Scientist: A lone tryptophan stands out among the many arginines of this site, on a Xanthomonadaceae transcriptional regulator with an XRE-family HTH domain.

The target sequence is: MEDMAARIRIARLRAEMTQSQLAGRIGVTRSAVANWEISTRPKPNVANLVSIAIETNVSFEWLALGRGDIELKV

The starting nanobody is: QVQLAETGGGLVQPGGARTLSCAASESIVERYAWGWYRQAPGKPRELVAEILASGKTNYGDSLKGRFTISRDNAANTVNLQMNNLAPEDTALYYCNALYYSRRRIYDYWGQGTQVTVSS

Folding the sequences together gives this model.
Amino acid sequence: MEDMAARIRIARLRAEMTQSQLAGRIGVTRSAVANWEISTRPKPNVANLVSIAIETNVSFEWLALGRGDIELKV
Amino acid sequence: QVQLAETGGGLVQPGGARTLSCAASESIVERYAWGWYRQAPGKPRELVAEILASGKTNYGDSLKGRFTISRDNAANTVNLQMNNLAPEDTALYYCNALYYSRRRIYDYWGQGTQVTVSS
């Protein structure tokens, strides 16, 4: 499964964060993060996707669209 | 393709304990994040516990203190110890293994094992 929910979970796990830790970093509830990681639940808005990408150090294009590399260029 | 097999489900009395085990069909390196999810009828699937590749553990909010996840890399298994079970813990419990390398996602799920806590 390679939808956005899976990519959000991958980004969090690569950053070695719990759902509570990510939620705290971006200013949302843990429940919001948990729901974003389930394919049948609402997706994050653009502002939250940007925050996820920043806090987990992944490409926004990859996170939002599944295109390109997950890692940012150095 | 990795296949995951859950065992240990069944009927348990309130206050009881149960250990679920998940075995992989192939040797899986410590690079995988392992998790247990559950789904009760009419509810969305929710994270119960996960153990990251580093060994760090993450638990659902309502479950901490009662459930413990552990990993046995030699046996290629992941276990979920559940204590003080209540009727609200009744659900189908799924094992999950997730790994990402470059552009490839390896996301495997078991068929689930039913845990039923009598009321």

Colleague: The structures and every shift in binding come from computation, not experiment. Numbering runs sequentially along each chain rather than following an antibody scheme.

Scientist: What does Y100V+D107V do in the binder's CDR3? Y100 rests against target I10 and I70, while D107 grazes M1.

Colleague: Predicted affinity falls sharply, and no reliable pose emerges. Valine may be too short to cover those isoleucines, but either substitution could be responsible.

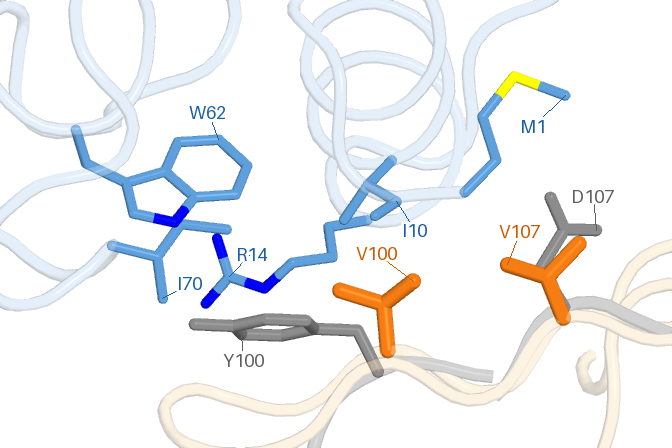
Y100V+D107V is overlaid on the parent's pose near target M1, I10 and I70, with old side chains gray, new ones orange and target residues blue. In every panel, a dashed line is a polar contact in that particular model; only those that persist from model to model count as bonds in the text.

Scientist: And E50Q+D107F? Besides changing D107, it replaces CDR2's E50, which forms salt bridges with target R9 and R12.

Colleague: This variant comes out far behind in the prediction, with no trustworthy placement. Glutamine lacks the charge those arginines probably favor, though D107F may contribute.

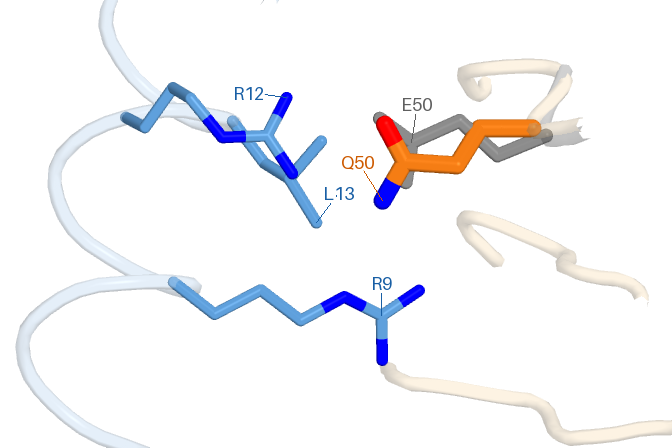
E50Q is overlaid on the parent's pose beside target R9, R12 and L13.

Scientist: How about A33T+I105A? A33 in CDR1 brushes target L13, and I105 in CDR3 meets E2 and I10.

Colleague: The pair is predicted to be harmless, but the parent stays. T33 leans on target L13, and A105 keeps I10. The pose shifts, gaining contacts elsewhere but losing some with target R9, perhaps an even trade.

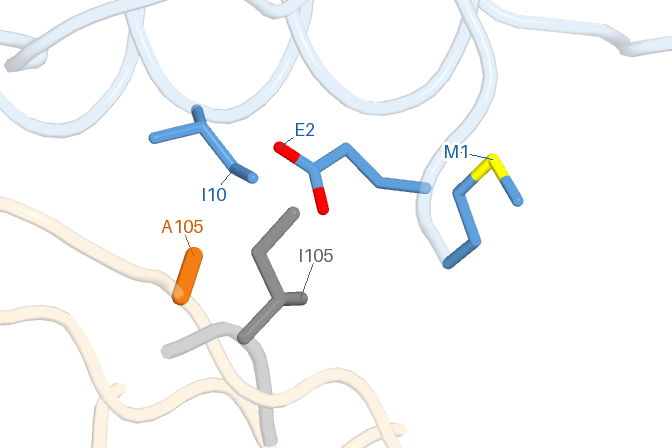
I105A is shown with target M1, E2 and I10.

Scientist: What about K56R+N58H in CDR2? Both old residues touch target T18, and K56 hydrogen-bonds to Q21 and the E16 backbone.

Colleague: Predicted affinity rises greatly, making this the parent. In a shifted pose, R56 forms a salt bridge with target E16, while H58 covers E16, M17 and T18. Charge pairing and the ring's broader surface may both help.

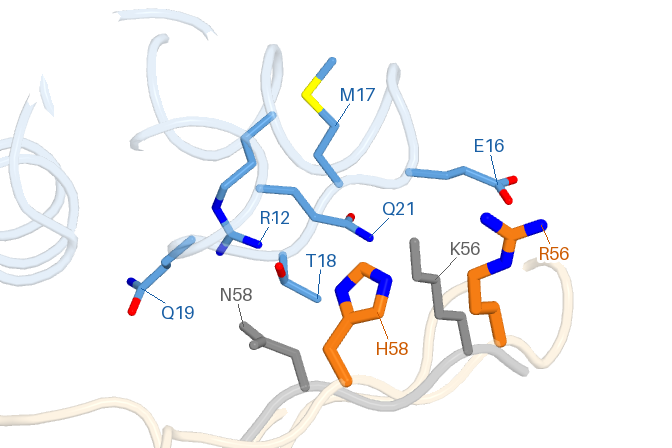
K56R+N58H is shown with target E16, M17, T18 and Q21.

Scientist: What happens with E50F+D107A? E50 now pairs with target R12 and touches L13, while D107 lies near the similarly charged D3.

Colleague: The combination is predicted to be very harmful, leaving the pose uncertain. Losing the salt bridge plausibly outweighs any relief from repulsion.

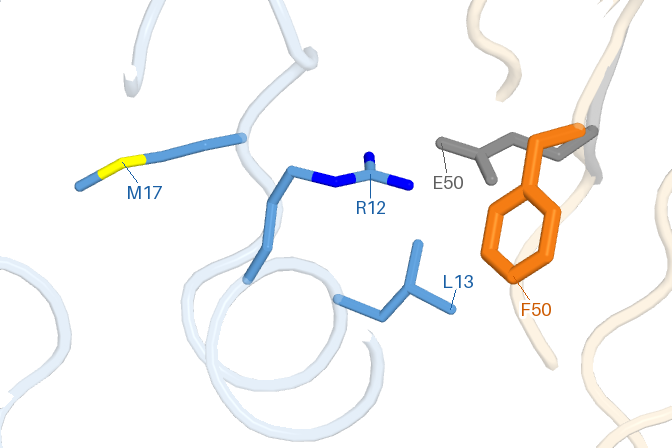
E50F is overlaid on the parent's pose near target R12, L13 and M17.

Scientist: And E50T+L98V? That changes the same glutamate along with CDR3's L98, which sits against target R9 and I10.

Colleague: It comes out far behind in the prediction. The binder shifts, T50 touches target L13 without bridging to R12, and V98 only skims the surface. The missing charge is again a likely cause.

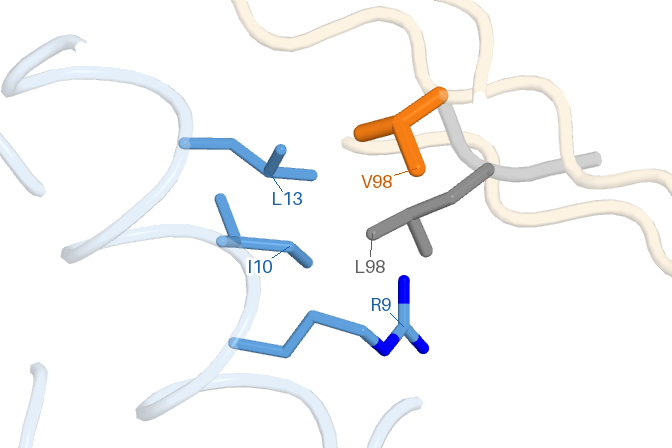
L98V is shown with target R9, I10 and L13.

Scientist: What of E50R+L52F in CDR2? E50 pairs with target R12, and L52 lies against L13 and E16.

Colleague: Predicted affinity falls steeply, with no dependable pose. An arginine facing target R12 would probably be repelled, which could mask whatever F52 does.

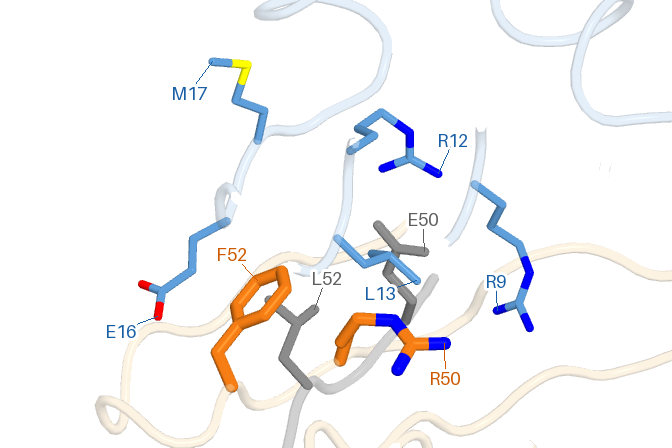
E50R+L52F is shown with target R9, R12, L13 and E16.

Scientist: How does R103G+I105V fare in CDR3? R103 makes a salt bridge with target D69, and I105 contacts A6 and I10.

Colleague: Predicted affinity is about level, so the parent stays. G103 has no lasting contact, while V105 still reaches target I10. That salt bridge seems dispensable here.

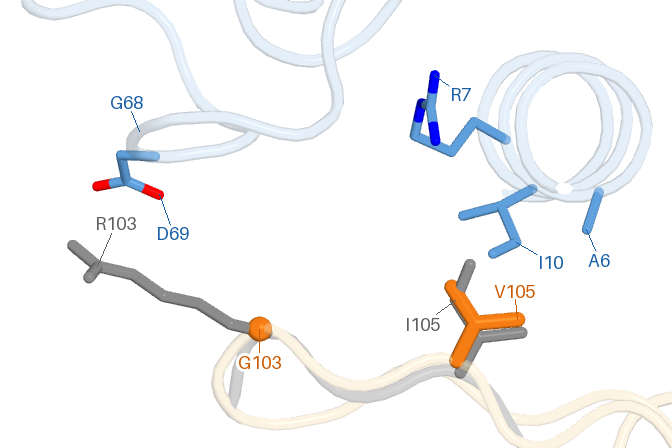
R103G+I105V is shown with target A6, I10 and D69.

Scientist: And L52R+L98E? L52 covers target L13 and E16, while L98 covers R9 and I10.

Colleague: Together they are predicted to be very harmful, and no convincing complex forms. Despite opposite charges nearby, burying charged groups against target L13 and I10 is probably costly.

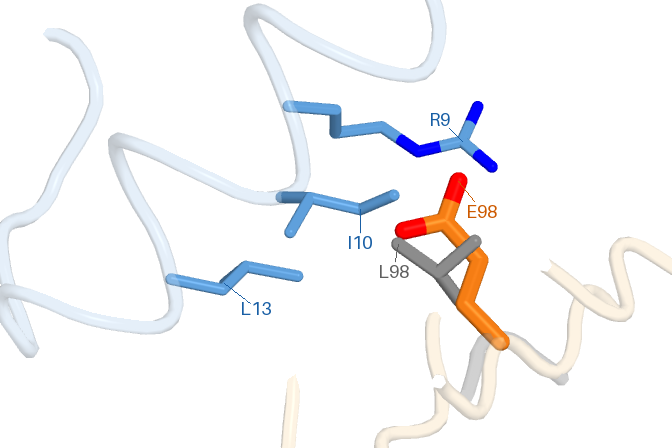
L98E is overlaid on the parent's pose near target R9, I10 and L13.

Scientist: What about L98E+Y100H? L98 meets target R9 and I10; Y100 touches I10 and I70 and hydrogen-bonds to the tryptophan, W62.

Colleague: Predicted affinity falls a long way, and the pose is unresolved. Both substitutions add polarity over a largely hydrophobic patch, which may explain it.

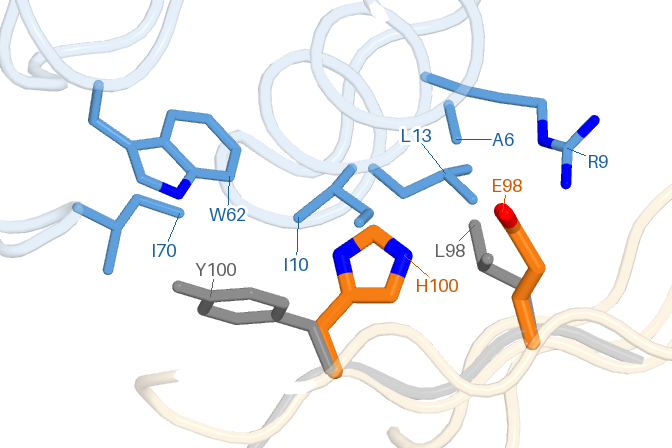
L98E+Y100H is overlaid on the parent's pose near target R9, I10, W62 and I70.

Scientist: And H58N+I105V? H58 spans target E16, M17 and T18, while I105 touches A6 and I10.

Colleague: This comes out far behind in the prediction. N58 retains only target T18, and V105 meets E2 and I10. Since I105V is tolerated alongside R103G, losing the histidine is the likelier cause.

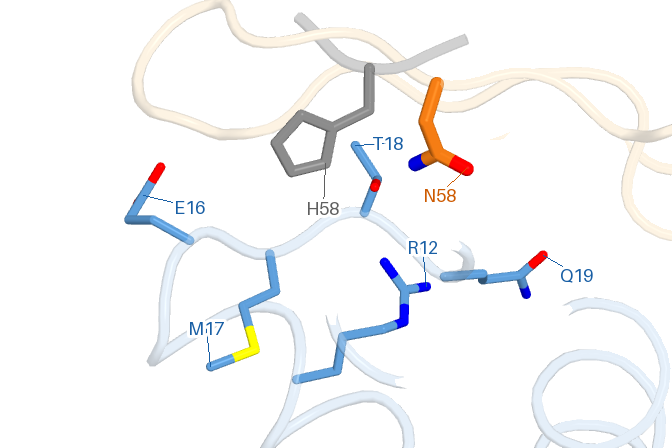
H58N is shown with target E16, M17 and T18.

Scientist: What does Y100M+R103K do? Y100 contacts target I10, W62 and I70, and R103 pairs with D69.

Colleague: It is predicted to be harmless, without replacing the parent. M100 still covers both target isoleucines and K103 keeps the salt bridge, so similar chemistry apparently suffices.

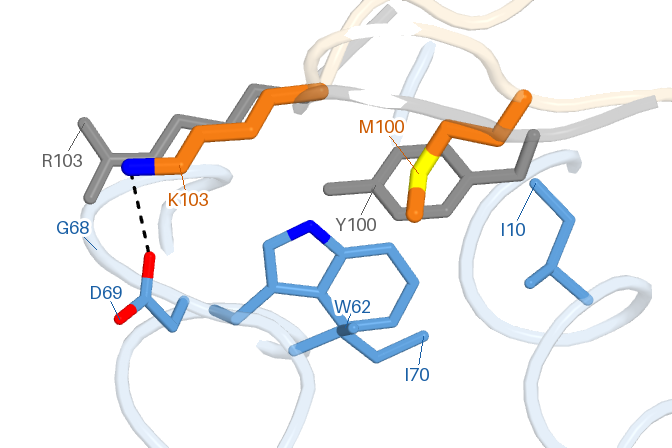
Y100M+R103K is shown with target I10, W62, D69 and I70.

Scientist: How about L52F+L98A? L52 rests on target L13 and E16, and L98 on R9 and I10.

Colleague: The variant comes out ahead in the prediction and becomes the parent. The pose shifts, with F52 spanning target L13, E16, M17 and T18, while A98 hardly touches and H58 gives up some contacts. The ring's wider coverage may drive the gain, perhaps with alanine making room.

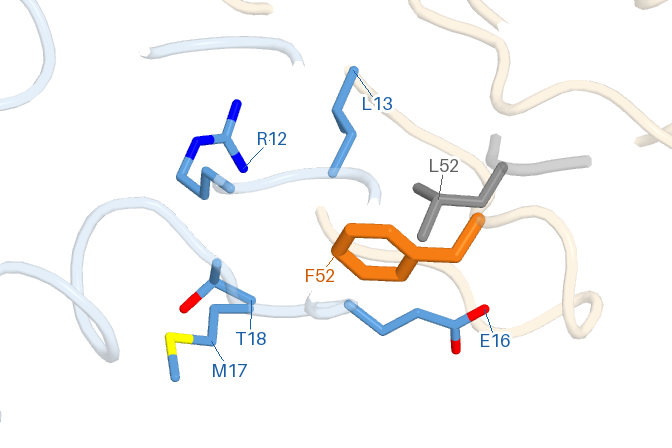
L52F is shown with target L13, E16, M17 and T18.

Scientist: And F52L+R56K? F52 covers that patch, and R56 now hydrogen-bonds to the backbone of target E16.

Colleague: Predicted affinity falls heavily. L52 reaches only target E16 and M17, and K56 returns to T18 and Q21. Reduced coverage may matter, though the two reversions can't be separated.

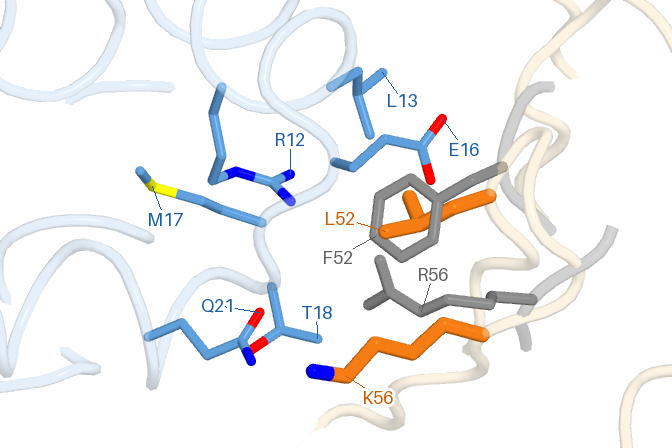
F52L+R56K is shown with target L13, E16, M17, T18 and Q21.

Scientist: What about F52T+R103G? It replaces the same ring, plus R103, which contacts target G68 and D69.

Colleague: That is predicted to be very harmful. T52 contacts only target E16, with a hydrogen bond, and G103 loses touch. Given the earlier tolerance of R103G, the missing ring probably matters more.

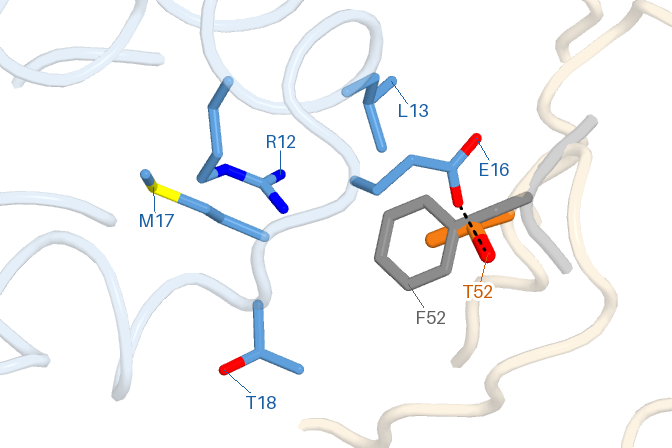
F52T is shown with target L13, E16, M17 and T18.

Scientist: And F52G+R104S? F52 lies over target L13 and E16 through T18, while CDR3's R104 grazes I70.

Colleague: In the prediction it comes out far behind. Neither new residue holds a contact, and binder S54 loses a backbone hydrogen bond to target E16. Glycine presumably leaves the patch uncovered and may loosen the loop.

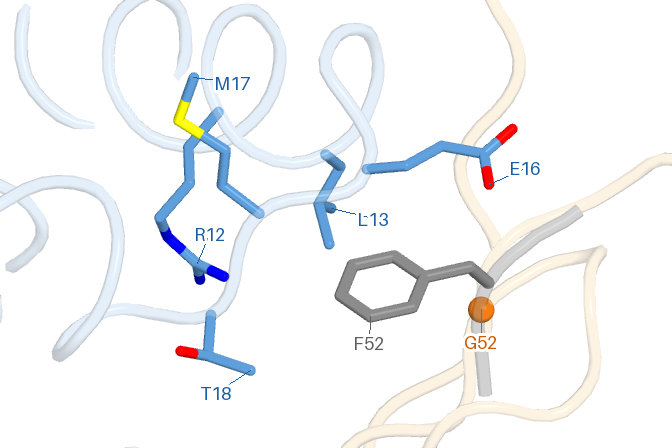
F52G is shown with target L13, E16, M17 and T18.

Scientist: What happens with F52Y+R103L, changing that ring and the arginine paired with target D69?

Colleague: Predicted affinity falls. Y52 keeps target L13 and E16 and hydrogen-bonds to the M17 backbone, but loses T18; L103 merely skims D69 and I70. The hydroxyl may disturb the ring's seating, though R103L could contribute.

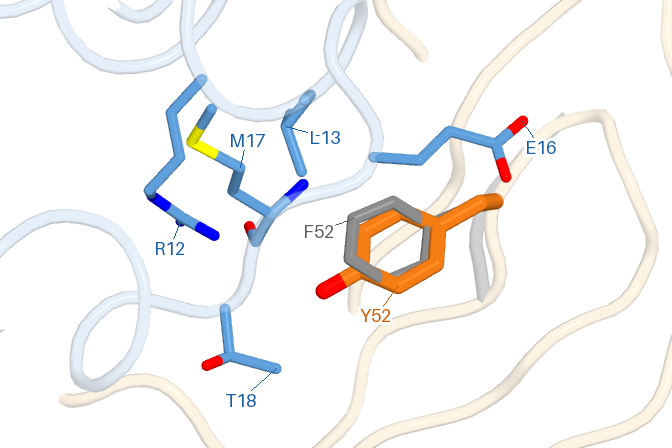
F52Y is shown with target L13, E16, M17 and T18.

Scientist: And Y59Q+Y100F? Y59 in CDR2 has no stable contact, and Y100 now leans on target R14.

Colleague: Predicted affinity rises, and both substitutions are kept. F100 contacts target I10, L13 and R14, perhaps settling onto that hydrophobic surface more easily without a hydroxyl. Q59 still has no steady partner, so the contacts don't explain any part it plays.

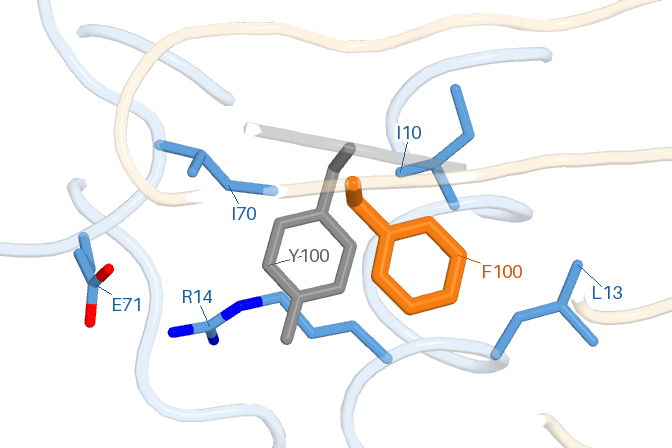
Y100F is shown with target I10, L13 and R14.

Scientist: Which design is best overall?

Colleague: The one carrying L52F+K56R+N58H+Y59Q+L98A+Y100F, which comes out far ahead of the start in the prediction.

Its sequence is: QVQLAETGGGLVQPGGARTLSCAASESIVERYAWGWYRQAPGKPRELVAEIFASGRTHQGDSLKGRFTISRDNAANTVNLQMNNLAPEDTALYYCNAAYFSRRRIYDYWGQGTQVTVSS

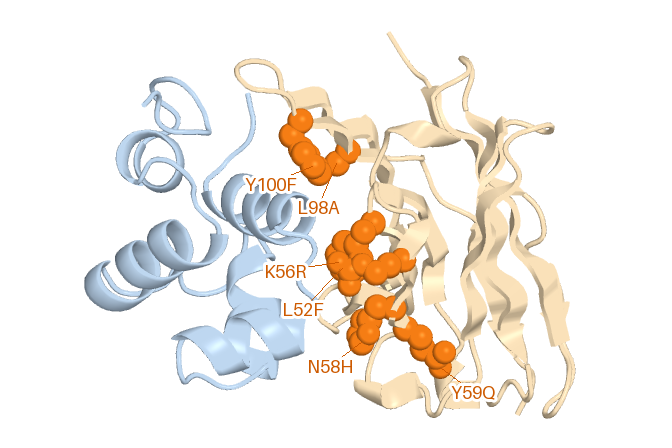
The final complex shows the target in pale blue and the binder in pale orange, with side chains that differ from the start as orange spheres.

Scientist: So what does this target want from a binder?

Colleague: The predictions favor a CDR2 with glutamate at 50 facing target R12, phenylalanine at 52 over L13 and E16 through T18, and arginine at 56 with histidine at 58 along that same loop. In CDR3, they favor a large hydrophobic residue at 100 against target I10, L13 and R14, and a nonpolar one at 98, where alanine serves alongside F52. Binder positions 103 and 105 look more forgiving.

Because the substitutions come in pairs, these individual preferences are inferences. They argue against removing or reversing the charge at 50, putting a small or polar residue at 52, returning 58 to asparagine, or burying a charge at 98.